The target is the PX domain of human phospholipase D1, an enzyme that hydrolyses phosphatidylcholine. The site lies where a pair of strands and their connecting loop meet the C-terminal end of the domain, and the binder is an antibody Fv.

Target sequence: IKAQVLEVERFTSTTRVPSINLYTIELTHGEFKWQVKRKFKHFQEFHRELLKYKAFIRIPIPTRRHTFRRQNVREEPREMPSLPRSSENMIREEQFLGRRKQLEDYLTKILKMPMYRNYHATTEFLDISQLS

Starting design: VH: QVQLVQSGAEVKKPGSSVKVSCKASGGIFFPLIISWVRQAPGQGLEYLGWIDDNSGDKKYNEKFKGRVTITADKSTSTAYMELSSLRSEDTAVYYCARLIRFRGILYQSGYWGQGTMVTVSS VL: DVVMTQSPLSLPVTLGQPASISCRSSQSLLLSNGENSLYWFQQRPGQSPRRLIYKGSNRDSGVPDRFSGSGSGTDFTLKISRVEAEDVGVYYCMQILNDTITFGQGTKLEIK

This is the structural model for those sequences.
């Protein structure tokens, strides 16, 4: 599954109200393509769910032979990618291409790690359940 | 790339049963949906049924209902087709092929196993 | 059951000439999402089937552009613009309505 962040739409009602950026994410799996629209707060919520999951799967499980086995552990899970730290209000339109690329790179790294790609928060965030 | 690898050829006597396996490899499958299709020598393709290894949903061709049993083992990404009360007319190559469900619609993925020859003779 | 009827069942063709195979279904294969649940497969002698066309008209990856699928609803056509020696084999249409698969009878393509 590949993810691309195709568009950013900025919504603002007045100069006194914080702008809302809506990102269009296109997903491709073989002959199937679909799109989801997500706000940055949705990326933050998703990221928090992945961090909780990462912490859960690192808990050791003792065995009868005095060894420890981690539940659903891979030998070396890769480091969790970071979200951009810039405030949504501070992103100007000329910076939209860079912002799209940062979010696309984040998703690409998550999708390369099967344990996170298959996690329910990921399938919900990217609407992957349409494939089942 | 996904690969579907089937068990080897079998020779069976009339009245017995045969169980053919189909193992998916080269990726992570969730769900794995496997259909079964057979082809008698010199004949066309005939659908037998399919199974979803995650939901347990399955569907059979009515012509084989009662004689065919399709199962799956999610832990090994393997599907099985068992045909009972074998007759000489069941001599065929048996294929597995992967299906994909997208937005509730079932699609053929283009991935096929290599085929398993089953010969029924006395 | 959806009945799939192919014609012709035997298709002798001269190298370099066009070939055309018809597939008719007993029910419309046009889904509510605008897609046709219709596939074309090629089976060369001694091999597993190979998907050529999906959703009625989309050529699968690695399939030469001399192959094309057309039609909608109940009538579908597979065309080969210029037949080559490697095209010898049996061609099947297939559908998946209501999670149930049926195949056409097959069309045996041979070189004259």
């Amino acid at each position: 599954i590949k993810a691309q962040v195709l568009e950013v739409e900025r919504f603002t009602s007045t100069t006194r109200v914080p702008s809302i950026n809506l990102y269009t994410i296109e997903l491709t799996h073989g002959e199937f393509k679909w799109q989801v629209k997500r706000k940055f707060k949705h990326f933050q919520e998703f990221h928090r769910e992945l961090l909780k999951y990462k912490a859960f799967i690192r808990i050791p499980i003792p065995t009868r032979r005095h060894t420890f086995r981690r539940q659903n552990v891979r030998e070396e899970p890769r480091e969790m990618p970071s979200l951009p730290r810039s405030s949504e209000n501070m992103i100007r339109e000329e910076q939209f291409l860079g912002r799209r690329k940062q979010l696309e790179d984040y998703l690409t790294k998550i999708l390369k790690m099967p344990m996170y790609r298959n996690y329910h928060a990921t399938t919900e965030f990217l609407d992957i359940s349409q494939l089942s | 790339q996904v690969q579907l690898v089937q068990s080897g050829a079998e020779v069976k006597k009339p009245g017995s049963s045969v169980k053919v396996s189909c193992k998916a490899s080269g990726g992570i499958f969730f769900p794995l949906i496997i259909s079964w299709v057979r082809q008698a020598p010199g004949q066309g393709l005939e659908y037998l049924g399919w199974i979803d290894d995650n939901s347990g949903d399955k569907k059979y061709n009515e012509k084989f209902k009662g004689r065919v049993t399709i199962t799956a083992d999610k832990s090994t990404s393997t599907a099985y087709m068992e045909l009972s009360s074998l007759r000489s007319e069941d001599t065929a190559v048996y294929y597995c092929a992967r299906l994909i469900r997208f937005r509730g619609i079932l699609y053929q993925s283009g991935y096929w196993g290599q085929g398993t020859m089953v010969t029924v003779s006395s | 059951d959806v009945v799939m009827t192919q014609s012709p069942l035997s298709l002798p063709v001269t190298l370099g000439q066009p070939a055309s195979i018809s597939c008719r279904s007993s029910q419309s294969l046009l889904l509510s999402n605008g897609e046709n649940s219709l596939y074309w497969f090629q089976q060369r002698p001694g091999q597993s089937p190979r998907r050529l066309i999906y959703k009625g008209s989309n050529r699968d990856s690695g399939v030469p552009d001399r192959f094309s699928g057309s039609g909608s609803g109940t009538d579908f056509t597979l065309k080969i613009s210029r037949v080559e020696a490697e095209d010898v084999g049996v061609y099947y249409c297939m559908q998946i309505l209501n999670d149930t698969i049926t195949f056409g009878q097959g069309t045996k393509l041979e070189i004259k």

All structures and binding outcomes described here are computed predictions, with no laboratory measurement behind them. Binder residues are marked HC (heavy chain) or LC (light chain) and numbered sequentially along each chain, not by an antibody scheme. Unmarked residues belong to the target.

At the start, CDR-H3 supplies most of the interface. HC Phe102 rests against Phe32, Trp34, Gln130 and Leu131, while HC Ile100 and HC Tyr107 also meet Phe32. LC Arg51 forms a salt bridge with Glu31. Each variant is made from, and compared with, the best design so far, called the incumbent.

The first variant has alanine in place of LC Gly56, in CDR-L2. Predicted affinity is essentially unchanged. Neither residue keeps a contact with the target, so the added methyl group apparently has little to act on, although CDR-H1 picks up some contacts elsewhere.

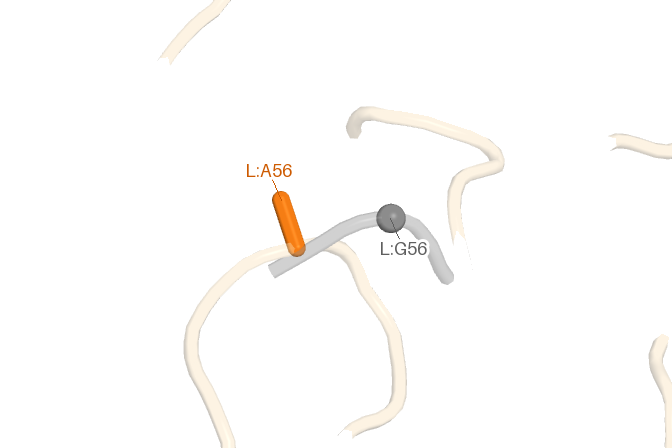
Alanine (orange) in place of LC Gly56 (gray), with target residues, otherwise blue, too distant to be drawn. Each close-up shows one of several predicted models, with close polar atoms joined by dashes; the text follows the consensus of the predictions, so the two can differ.

The next variant combines glutamine in place of HC Arg101 and histidine in place of HC Gln108, both in CDR-H3, with lysine in place of framework residue LC Tyr54. Predicted affinity decreases. In the incumbent, HC Arg101 lies against Ser132 and shares a backbone hydrogen bond with it, HC Gln108 grazes Glu31, and LC Tyr54 rests on Glu31. The variant cannot be placed reliably on the target, and no single mutation can be blamed.

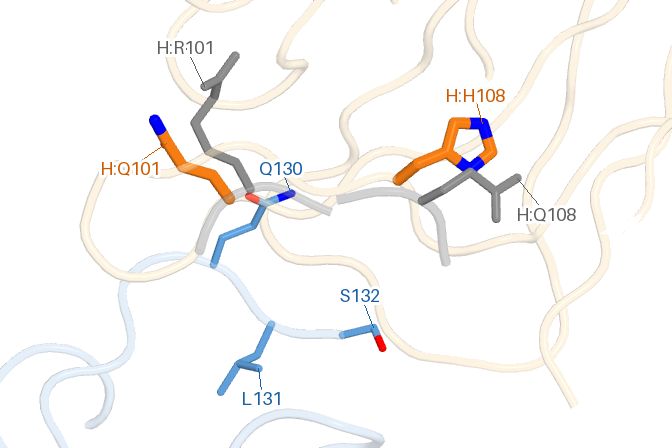
Glutamine in place of HC Arg101 and histidine in place of HC Gln108, with target Gln130, Leu131 and Ser132.

With proline in place of HC Phe102, in CDR-H3, predicted affinity decreases. The phenyl ring spans both parts of the site, from Phe32 and Trp34 to Gln130 and Leu131, and without it the binding mode is uncertain. Proline probably covers too little of this largely hydrophobic surface, and may also distort the loop.

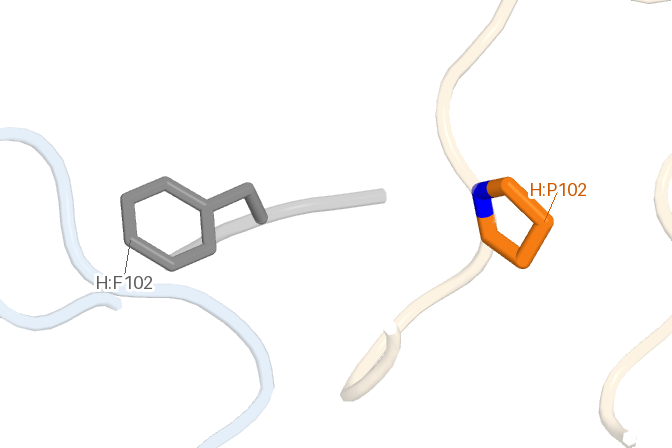
Proline in place of HC Phe102, with the old binder superimposed on the new pose.

Another variant carries alanine in place of HC Ser55 and threonine in place of HC Lys58, in CDR-H2, plus valine in place of LC Ile96, in CDR-L3. Predicted affinity stays about level. None of the original residues holds a steady contact, which fits that result, but the variant's placement is too uncertain to interpret further.

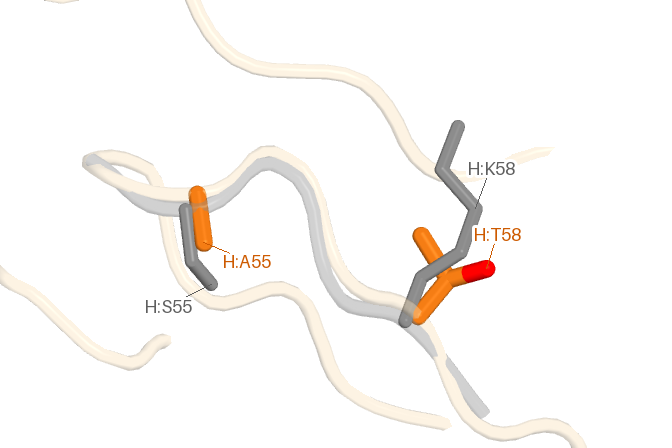
Alanine in place of HC Ser55 and threonine in place of HC Lys58, with the old binder laid over the new pose.

Threonine in place of HC Arg103, in CDR-H3, leaves predicted affinity much as it was. Arginine lies against Gln130 and hydrogen-bonds to it, in addition to a bond between their backbones. Threonine keeps only the backbone bond. The long side chain therefore seems dispensable, though new CDR-H1 contacts with Ile1, His29 and Arg117 may offset its loss.

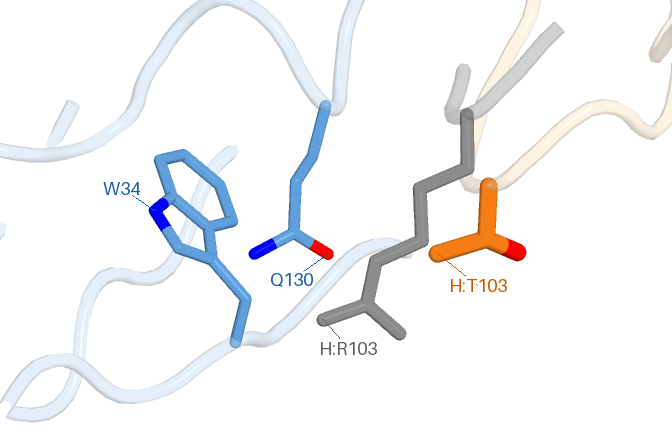
Threonine in place of HC Arg103, beside target Trp34 and Gln130.

In CDR-H1, serine in place of HC Pro31 makes no appreciable difference to predicted affinity. Proline sits against Ser132, which serine only brushes. HC Phe29 and HC Phe30 gain contacts while HC Arg103 loses a hydrogen bond to Gln130, so small gains and losses may cancel.

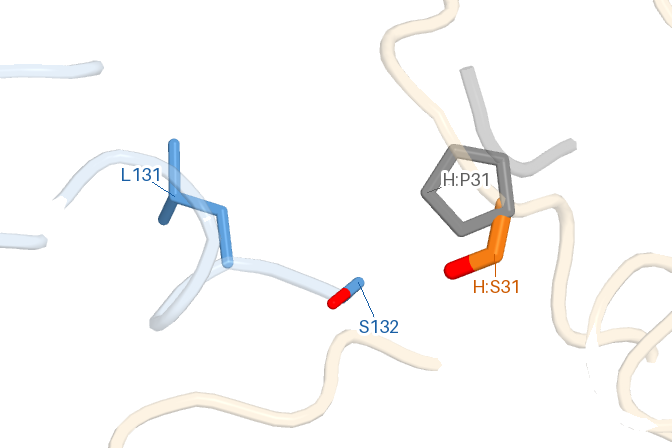
Serine in place of HC Pro31, near target Leu131 and Ser132.

Glycine in place of HC Arg101, in CDR-H3, decreases predicted affinity. The arginine's packing and backbone bond with Ser132 give way to a complex with no dependable arrangement. Glycine can make backbone hydrogen bonds too, so the likelier cause is lost side-chain packing or a floppier loop.

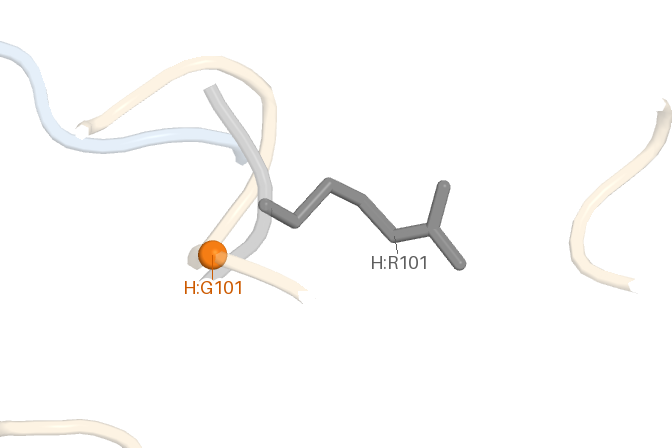
Glycine in place of HC Arg101, with the old binder superimposed on the new pose.

With asparagine in place of LC Tyr54, in the framework, predicted affinity holds steady. The tyrosine leans on Glu31, whereas the shorter asparagine hardly reaches it, suggesting that this contact contributes little. The starting design is still the incumbent.

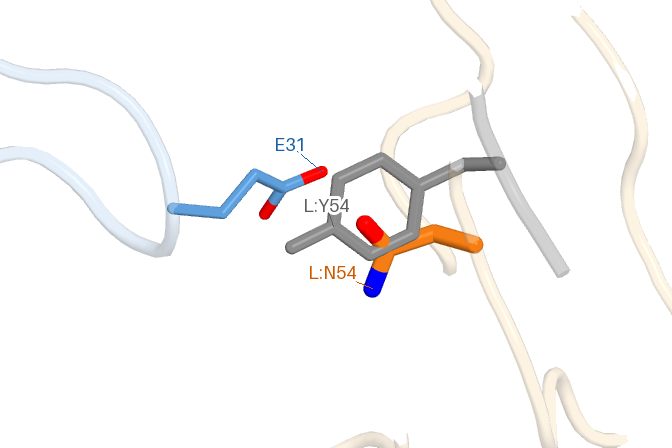
Asparagine in place of LC Tyr54, next to target Glu31.

Asparagine in place of HC Asp52, in CDR-H2, increases predicted affinity slightly, and this variant becomes the incumbent. Aspartate has no lasting contact, while asparagine just reaches Ser132, and HC Phe29 now meets Arg117. Removing a negative charge near the end of the target chain may help, but so faint a contact is a weak explanation.

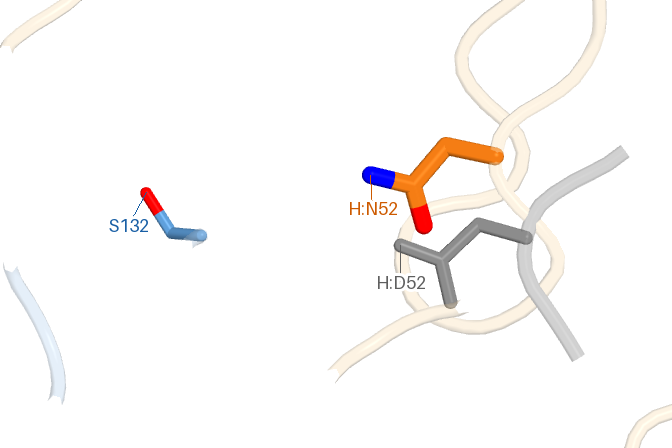
Asparagine in place of HC Asp52, with target Ser132.

The next variant puts asparagine in place of HC Phe30, in CDR-H1. Predicted affinity decreases. In the incumbent the ring lies against His29 and Leu131, whereas asparagine merely skims Ser129. The binder shifts, and despite some new contacts elsewhere, HC Phe29 loses Arg117, Asn118 and Ile128. A large hydrophobic side chain here appears to seat the surrounding loop.

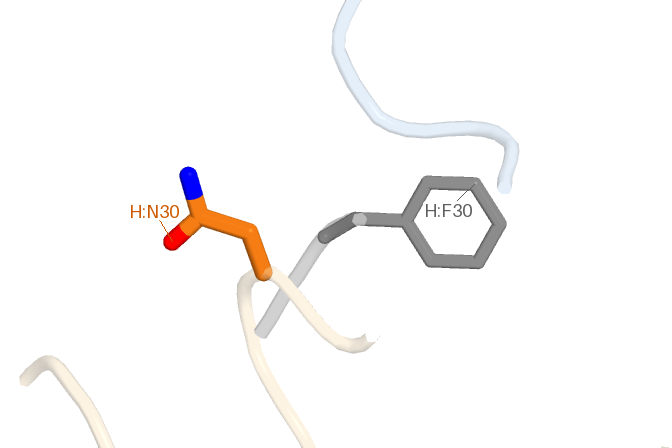
Asparagine in place of HC Phe30, with the old binder laid over the new pose.

With phenylalanine in place of HC Ser109, in CDR-H3, predicted affinity increases, and the mutation is carried forward. Serine makes no stable contact, but the ring stretches along His29, Gly30, Glu31 and Phe32, the turn between the target's strands. HC Pro31 and HC Ile100 also gain contact with Leu131. The newly covered surface seems to outweigh the loss of the backbone bond between HC Arg101 and Ser132.

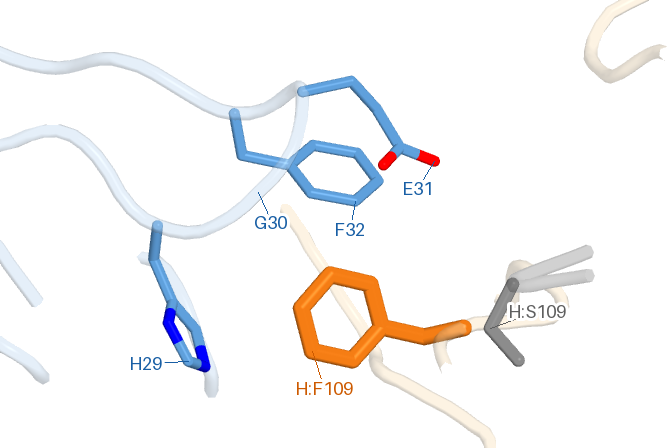
Phenylalanine in place of HC Ser109, with target His29, Gly30, Glu31 and Phe32.

Three CDR-H1 mutations then come together: aspartate in place of HC Gly27, leucine in place of HC Phe29 and threonine in place of HC Pro31. Predicted affinity increases, and all three enter the incumbent. Where glycine only grazes Arg117 and Asn118, aspartate forms a salt bridge with Arg117 and a hydrogen bond to the backbone of Ile1. Leucine gives up the phenylalanine's packing against Ile1, Arg117 and Ile128, and threonine keeps the proline's contact with Leu131 but not Ser132. The charge pair is an appealing explanation, but this variant cannot separate the three contributions.

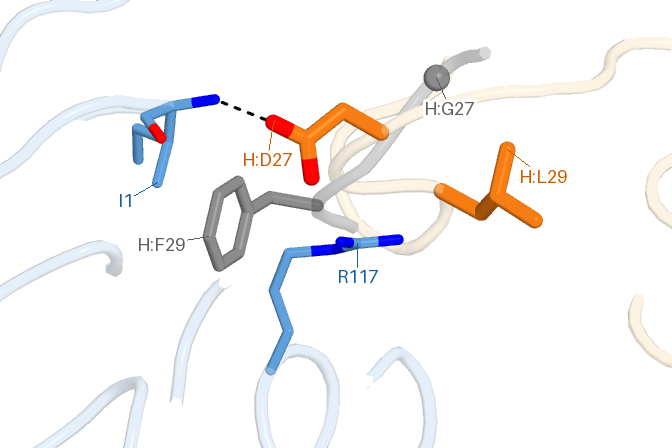
Leucine in place of HC Phe29 and aspartate in place of HC Gly27, near target Ile1 and Arg117, with the old binder superimposed on the new pose.

Valine in place of HC Thr31 increases predicted affinity and is kept. Both residues rest on Leu131, so the contacts alone do not explain the gain. The two have nearly the same shape, but valine has a methyl group where threonine has a hydroxyl, which plausibly makes it a better neighbour for a leucine.

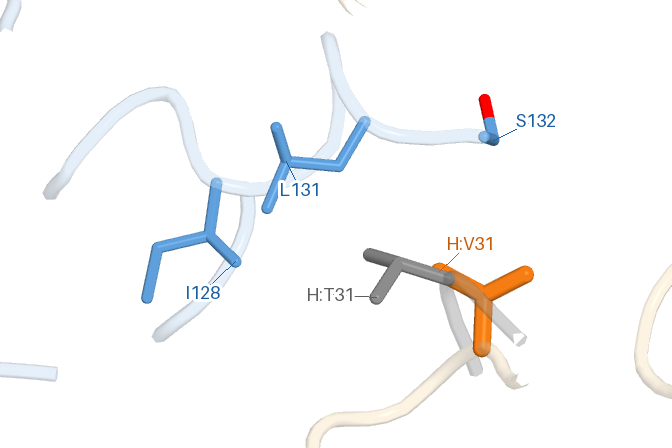
Valine in place of HC Thr31, with target Ile128, Leu131 and Ser132.

With glutamine in place of HC Leu29, in the same loop, predicted affinity decreases. In the current incumbent, leucine nestles against Ile1, His29 and Arg117. Glutamine loses His29 and gains a hydrogen bond to the backbone of Ile1, but HC Asp27 loses its own bond to that backbone. The backbone bonds from HC Ile28 to Arg117 and from HC Phe30 to Asn118 also vanish. The new polar group may be competing with an existing network.

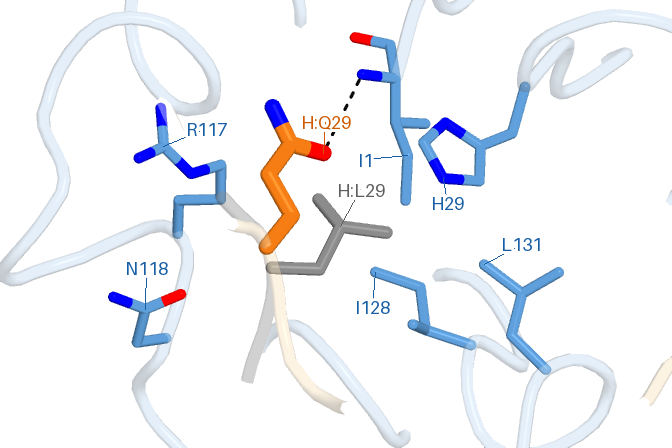
Glutamine in place of HC Leu29, among target residues including Ile1, His29, Arg117 and Asn118.

Tryptophan in place of HC Asp27, also in CDR-H1, brings a large decrease in predicted affinity. The salt bridge to Arg117 and the hydrogen bond to Ile1 disappear, and the indole scarcely touches His29. HC Ile28 loses its bond to Arg117, and HC Leu29 parts from Ile1 and His29. This spot appears to reward a compact, negatively charged group, for which bulk is no substitute.

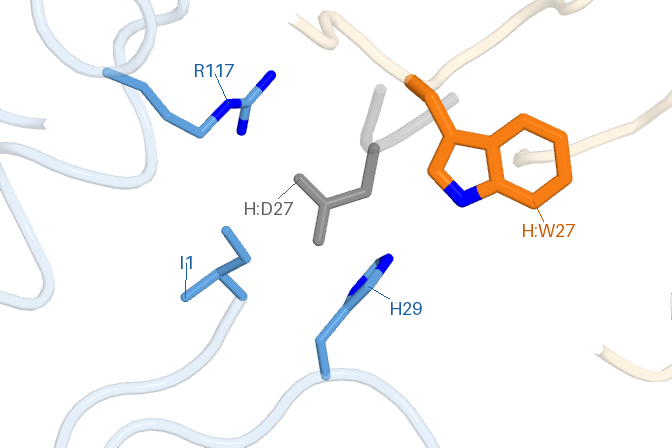
Tryptophan in place of HC Asp27, with target Ile1, His29 and Arg117.

Serine in place of HC Phe109 restores the original CDR-H3 residue. Predicted affinity decreases. The ring's contacts from His29 through Phe32 are gone, and new hydrogen bonds elsewhere do not make up the difference. The reversal suggests that the ring still matters after CDR-H1 has been remodelled.

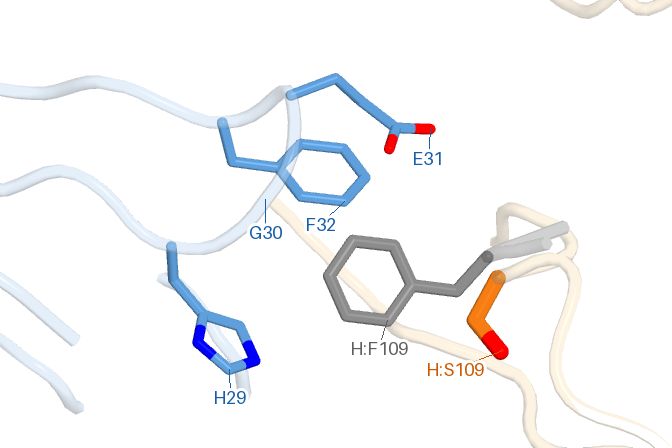
Serine in place of HC Phe109, with target His29, Gly30, Glu31 and Phe32.

Proline in place of HC Phe102 recurs, now on the current incumbent, and predicted affinity decreases sharply. With the ring removed from Phe32, Trp34, Gln130 and Leu131, the binder again has no well-defined position. The contacts acquired in the meantime apparently cannot stand in for this anchor.

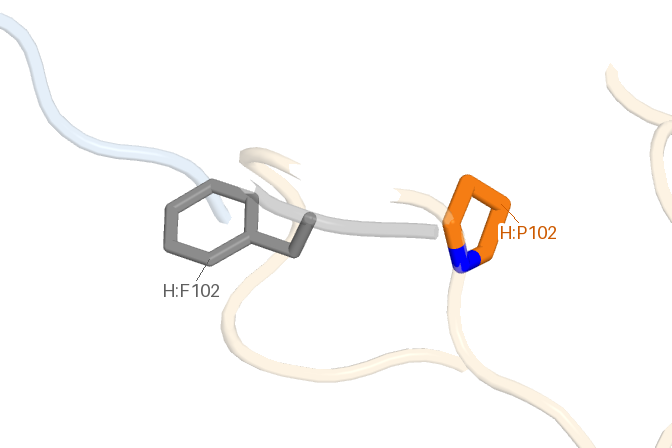
Proline in place of HC Phe102, with the old binder laid over the new pose.

With arginine in place of LC Tyr54, in the framework, predicted affinity decreases slightly, so the incumbent stands. Arginine keeps the tyrosine's contact with Glu31 and adds a salt bridge, while HC Phe30 loses its packing against Asn118. Glu31 already pairs with LC Arg51, so a second positive charge may not repay the cost of shedding its water.

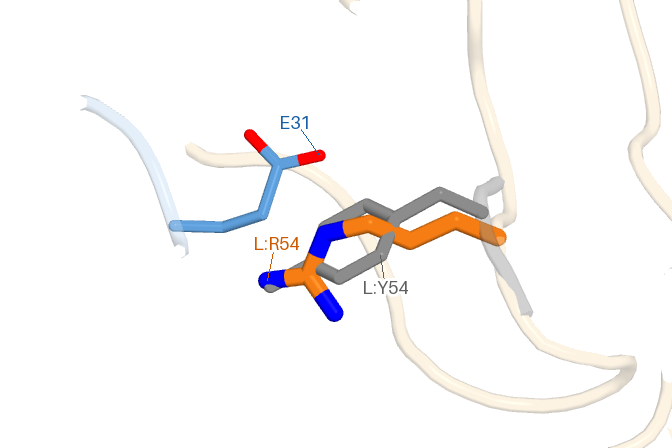
Arginine in place of LC Tyr54, next to target Glu31.

The best design overall is thus the variant that introduces HC Val31. Relative to the start, it has aspartate in place of HC Gly27, leucine in place of HC Phe29, valine in place of HC Pro31, asparagine in place of HC Asp52 and phenylalanine in place of HC Ser109, with the LC unchanged. Its predicted affinity is far higher, and its interface is modelled with confidence.

Final design: VH: QVQLVQSGAEVKKPGSSVKVSCKASGDILFVLIISWVRQAPGQGLEYLGWINDNSGDKKYNEKFKGRVTITADKSTSTAYMELSSLRSEDTAVYYCARLIRFRGILYQFGYWGQGTMVTVSS VL: DVVMTQSPLSLPVTLGQPASISCRSSQSLLLSNGENSLYWFQQRPGQSPRRLIYKGSNRDSGVPDRFSGSGSGTDFTLKISRVEAEDVGVYYCMQILNDTITFGQGTKLEIK

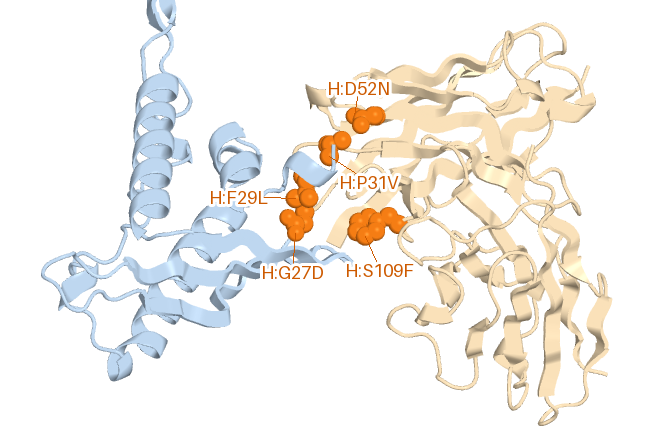
The whole final complex, with the target pale blue, the binder pale orange and the side chains that differ from the start as orange spheres.

Against this target, the predictions favor aromatic anchors in two heavy-chain loops. HC Phe102 bridges Phe32 and Trp34 to Gln130 and Leu131, HC Phe109 covers the turn from His29 to Phe32, and HC Phe30 lies against Asn118, Thr123, Ile128, Ser129 and Ser132. Around these, they favor a small acidic residue at HC position 27 to pair with Arg117, and aliphatic side chains at HC positions 29 and 31. Arginine is best retained at HC position 101, and neutral asparagine has a slight edge over aspartate at HC position 52. There is more latitude at HC position 103, which tolerates threonine, and LC position 54, which tolerates asparagine.

The predictions argue against trading the anchors for small or polar residues, placing glycine at HC position 101 or proline at HC position 102, and putting a bulky ring where the aspartate meets Arg117. They also discourage extra polar partners for groups that already have one: neither a new hydrogen bond to Ile1 nor a second salt bridge to Glu31 increases predicted affinity.